Student: How does a binder grip a surface where glutamates are mixed with aromatic rings and exposed backbone? That is the problem on CutA1, a divalent ion tolerance protein.

The target is: MVLPEFAVVFCTAPAGEAEALARALVDARLAACVNVVDVHSCFRWKGTVENEAERLLVAKTQHRLLEPLIERIRELHSYETPEIIALPIVGGYAPYLDWVREETA

The starting nanobody, numbered sequentially along its chain, is: QLQLVETGGGLVKPGGSLRLSCVVSGFNLTDYVMAWVRQAPGKELEWVSSILVRKNLSYYEDSVKGRFTISTDNAKNTLYLQMSSLKPEDTAVYYCARRELDYRHFDYWGQGTQVTVSS

Tutor: Polar groups that give up water need new partners, while rings need nonpolar cover. Every structure and binding effect here is a computed prediction, not a measurement. Each variant is built on and compared with the best design so far, the template. Residues are the binder's unless I assign them to the target.

Student: Quick check on K55V/R104K: gain, loss, or wash?

Tutor: A predicted loss. K55 in CDR2 hydrogen-bonds to the backbone of target R74, while R104 in CDR3 lies against target F43 and Y79 and forms a salt bridge with target E54. The variant has no reliable modelled placement, and neither mutation can be singled out.

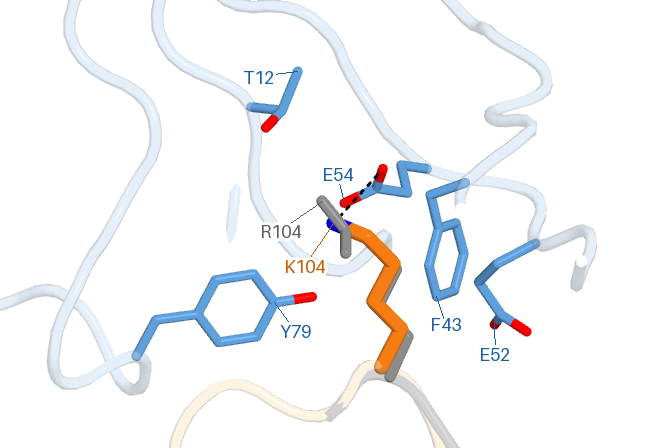
R104K near target F43, E54 and Y79, with the old side chain gray, the new one orange and target residues blue. In every panel, a dashed line is a polar contact in that particular model; the discussion ignores those that don't recur across predictions.

Student: Is the binder improved by L52N/Y103H?

Tutor: It appears so in the prediction, and this becomes the template. L52 only rests against target S78, whereas asparagine's amide hydrogen-bonds to its backbone. K55 and Y59 gain backbone bonds nearby. H103 keeps tyrosine's contacts with target W45 and E50. The contacts point toward N52, but the mutations arrive together.

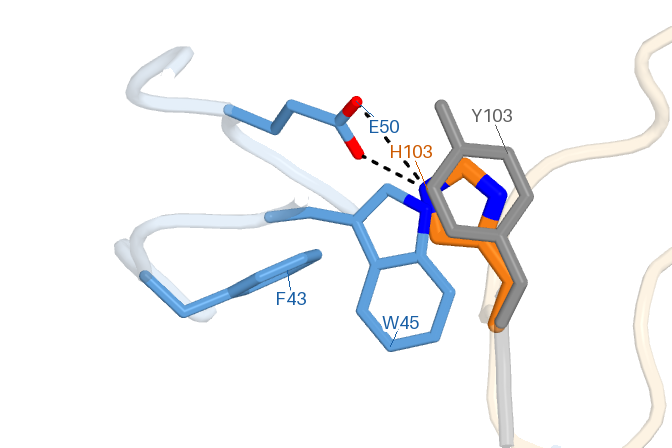
Y103H beside target F43, W45 and E50.

Student: With E100D/H103Y, would the complex be more or less stable?

Tutor: Less stable, as modelled. E100 touches target W45 and pairs with target K46, both of which the shorter aspartate hardly reaches. Y103 makes the same contacts as histidine, so lost reach is a plausible cause.

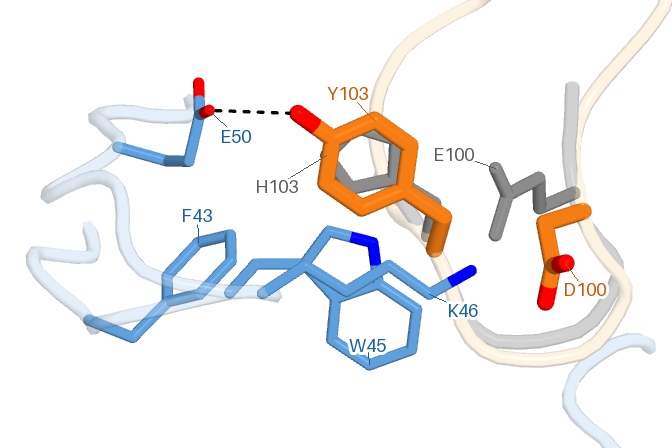
H103Y and E100D with target F43, W45, K46 and E50.

Student: And R99T: gain, loss, or wash?

Tutor: A computed loss. R99 forms a salt bridge with target E17, hydrogen-bonds to target S78 and leans on target Y79. Threonine holds no lasting contact, probably because it is short and uncharged.

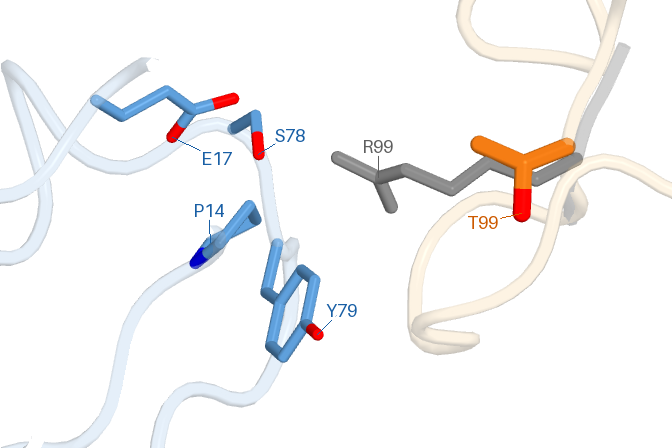
R99T near target E17, S78 and Y79.

Student: Does H103Y/R104P improve the binder?

Tutor: Apparently not; predicted binding is about the same, so the template stays. Proline still touches target E52 and E54 but gives up arginine's salt bridge and aromatic contacts. Y103 adds contact with target F43 and a hydrogen bond to target E52, so gains and losses may cancel.

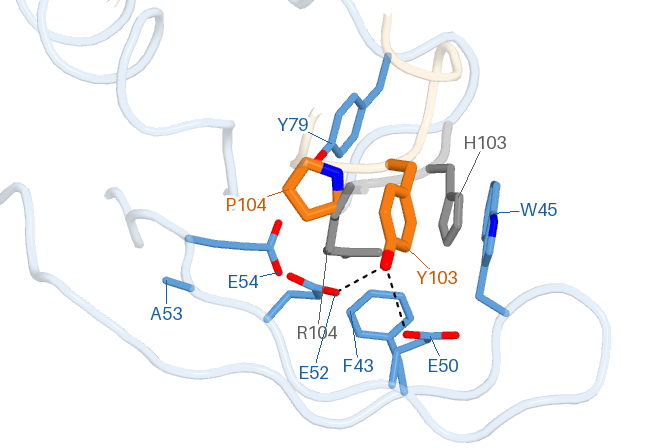
R104P and H103Y among target F43, W45, E50, E52 and E54.

Student: Would Y59F/E100Y make the complex more or less stable?

Tutor: About equally stable in the model, and neither mutation is kept. Lacking the hydroxyl, F59 loses the backbone bonds to target L76 and S78 but stays against target E17 and S78. Y100 trades the salt bridge for simple contact with target K46. Those polar links may be dispensable, or the changes may offset each other.

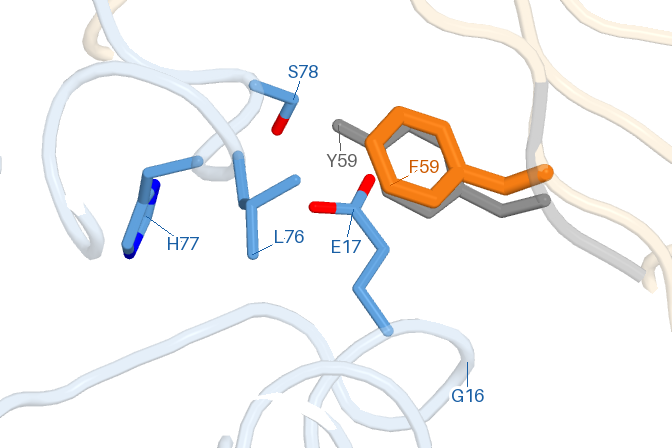
Y59F beside target E17, L76 and S78.

Student: Is N52L/E100D a gain, a loss, or a wash?

Tutor: A predicted loss. Leucine's side chain cannot bond to the backbone of target S78, and the extra backbone bonds from K55 and Y59 vanish too. D100 again loses the salt bridge to target K46. Either could be responsible.

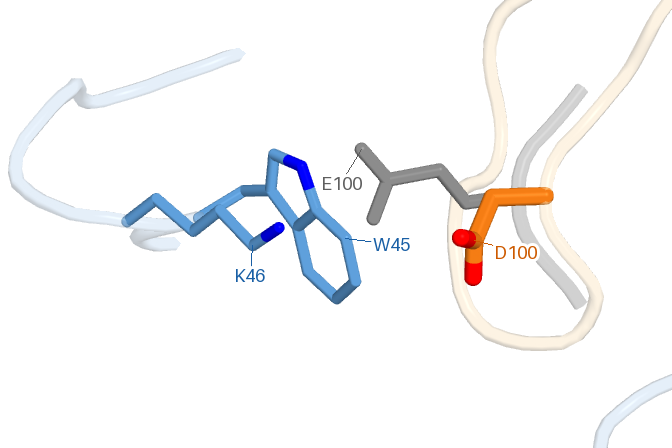
E100D with target W45 and K46.

Student: Is the binder any better with E100L/D102I?

Tutor: It appears not; predicted binding is far worse, with no dependable bound arrangement. In the template, D102 hydrogen-bonds to the backbone of target E80 and T81, and E100 pairs with target K46. Hydrocarbon side chains can do neither, which may explain it.

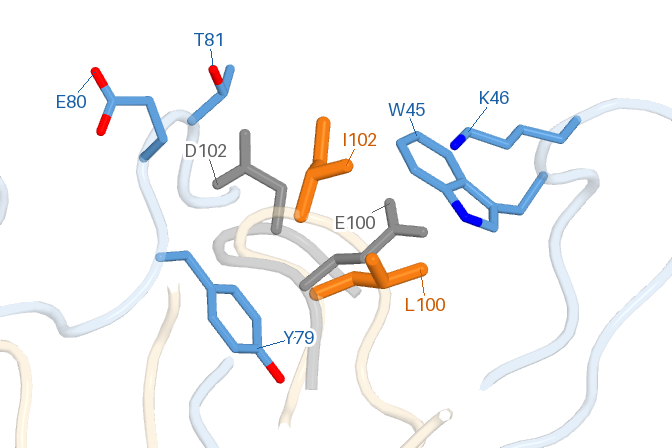
D102I and E100L near target W45, K46, E80 and T81.

Student: If K55S goes in, is the complex more or less stable?

Tutor: Far less stable by prediction, and the binder's placement becomes uncertain. K55 reaches the backbone of target R74, H77 and Y79, where a helix ends. Carbonyls exposed at a helix end welcome a positive amine, and serine presumably lacks both the charge and the length.

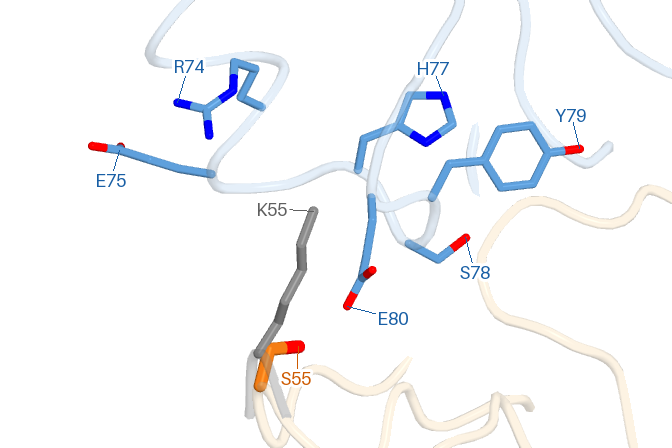
K55S laid onto the template's pose, near target R74, H77 and Y79.

Student: Quick check on N52G/Y59E: gain, loss, or wash?

Tutor: A large predicted loss, with no trustworthy structure to inspect. Glycine removes the amide that bonds to target S78, and glutamate would put a negative charge near target E17. Both are plausible costs.

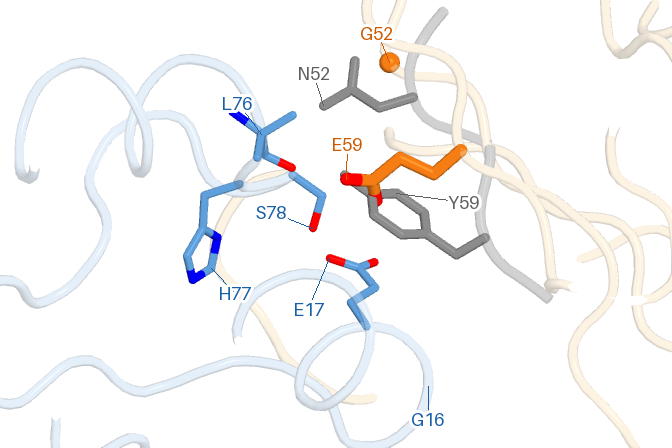
Y59E and N52G with target E17, L76 and S78.

Student: Is the binder improved by Y59L?

Tutor: It appears so; modelled binding improves, and L59 joins the template. Leucine gives up tyrosine's backbone bonds but still touches target E17, which now also meets framework W47 and hydrogen-bonds to S50. Framework D62 exchanges an unfavorable neighbor, target E19, for a salt bridge with target R23. The smaller side chain may let this face settle better.

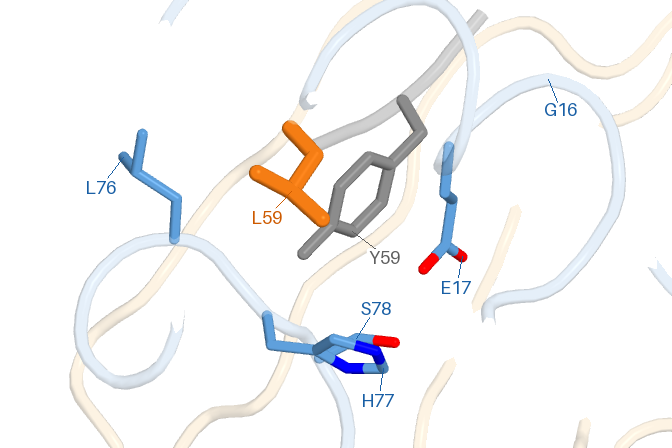
Y59L near target G16, E17, L76 and S78.

Student: Would L57R/L101G leave the complex more or less stable?

Tutor: Far less stable, as computed. R57 keeps leucine's contacts and adds backbone bonds to target R74, E75 and H77, but K55 loses its bond to target R74. G101 only grazes target E80, where leucine rests firmly. Competition between cations or a floppier CDR3 could outweigh the new bonds.

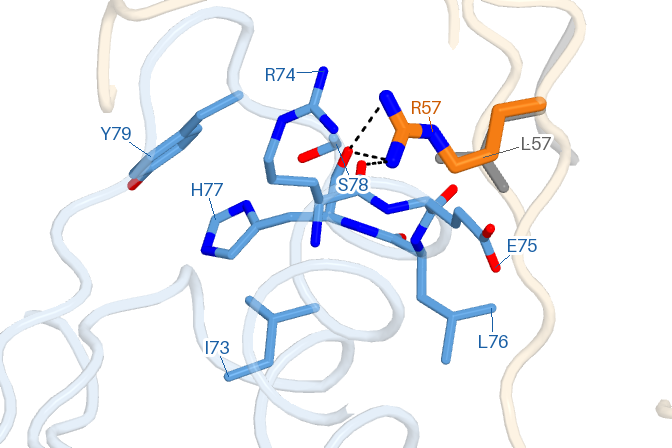
L57R beside target R74, E75, L76 and H77.

Student: What about L101V/R104P: gain, loss, or wash?

Tutor: A large predicted gain, and both enter the template. V101 touches target Y79 as well as target E80. P104 loses the salt bridge to target E54 but stays against it, and H103 gains contact with target E52. These modest shifts hardly explain the size, though branched valine and cyclic proline may stiffen the loop. R104P with H103Y is a wash, so proline alone cannot be credited.

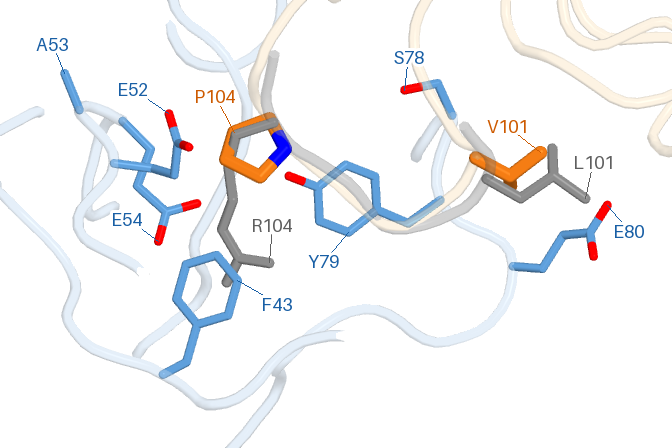
R104P and L101V with target E52, E54, Y79 and E80.

Student: Does L59Y improve this template?

Tutor: Apparently not; predicted binding worsens greatly. Tyrosine recovers its backbone bonds to target L76 and S78, yet W47 and S50 lose hold of target E17. That supports the idea that its bulk costs the neighbors more than its hydroxyl earns.

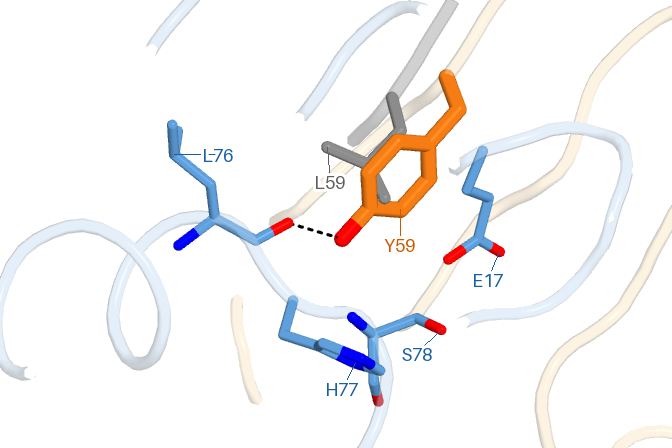
L59Y near target E17, L76 and S78.

Student: With V33I/N52F, is the complex more or less stable?

Tutor: Less stable in the prediction. I33 in CDR1 meets target S78, which valine scarcely reaches. F52 lies against target E80 but forfeits the backbone bond to target S78. Added nonpolar contact seems a poor exchange for that bond, though the mutations are not separated.

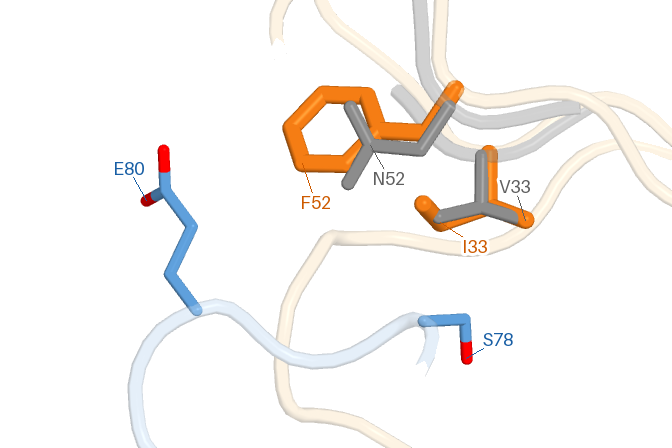
N52F and V33I beside target S78 and E80.

Student: Gain, loss, or wash for D102A?

Tutor: A large computed loss. Alanine still touches target W45 but loses contact with target Y79 and the backbone bonds to target E80 and T81. Aspartate's carboxylate probably anchors CDR3 by accepting hydrogen bonds from backbone amides, even on this acidic surface.

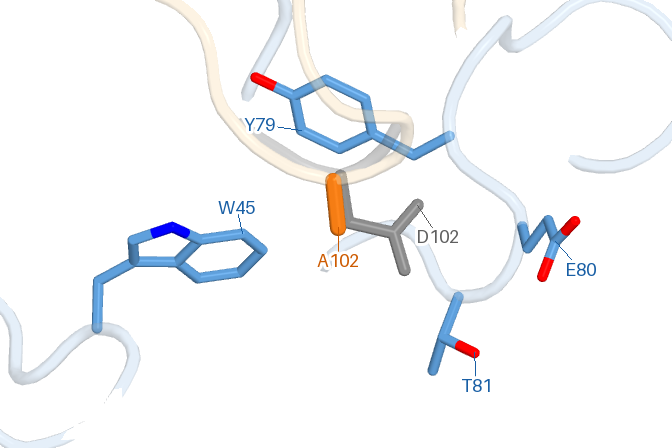
D102A with target W45, Y79, E80 and T81.

Student: Is the binder improved by R99Y?

Tutor: It appears not; expected binding is far weaker. Tyrosine touches target P14 and hydrogen-bonds to target E17, but the salt bridge and the contacts with target S78 and Y79 go, as does N52's backbone bond. Taken with R99T, this suggests that both arginine's charge and its shape matter.

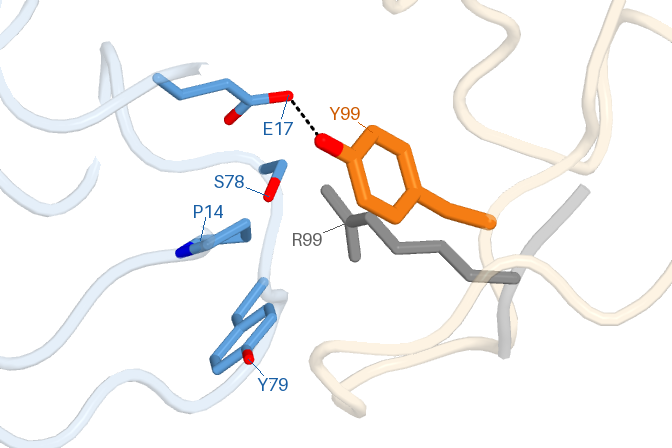
R99Y among target P14, E17, S78 and Y79.

Student: Which design comes out best overall?

Tutor: The one carrying L52N/Y59L/L101V/Y103H/R104P. It is predicted to bind far better than the start, with a confidently modelled interface.

Its sequence is: QLQLVETGGGLVKPGGSLRLSCVVSGFNLTDYVMAWVRQAPGKELEWVSSINVRKNLSLYEDSVKGRFTISTDNAKNTLYLQMSSLKPEDTAVYYCARREVDHPHFDYWGQGTQVTVSS

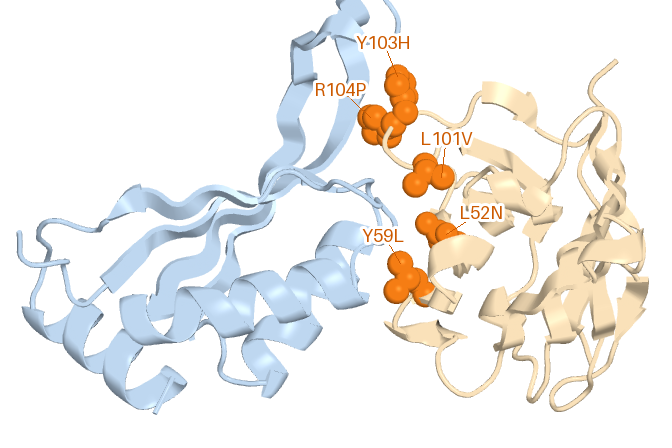
The whole final complex, target pale blue and binder pale orange, with side chains that differ from the start as orange spheres.

Student: So what does this target want from a binder?

Tutor: The predictions favor precise partners for the target's helix end and loop, from R74 to T81. Single mutations support three anchors: a long cation, K55, at the helix end; a carboxylate, D102, on the loop backbone; and R99, linking target E17 and S78. They also favor leucine over tyrosine at binder position 59.

Paired mutations give less certain support for a small amide at binder position 52, leucine at 57, a side chain longer than aspartate at 100, and V101 together with P104. H103 sits against target F43 and W45, though tyrosine makes similar contacts.

The predictions argue against shortening or neutralizing the anchors and, more tentatively, against glycine at 52 or 101, arginine at 57, or an acid facing target E17. An extra hydrogen bond seems a poor bargain when it displaces the neighbors' contacts.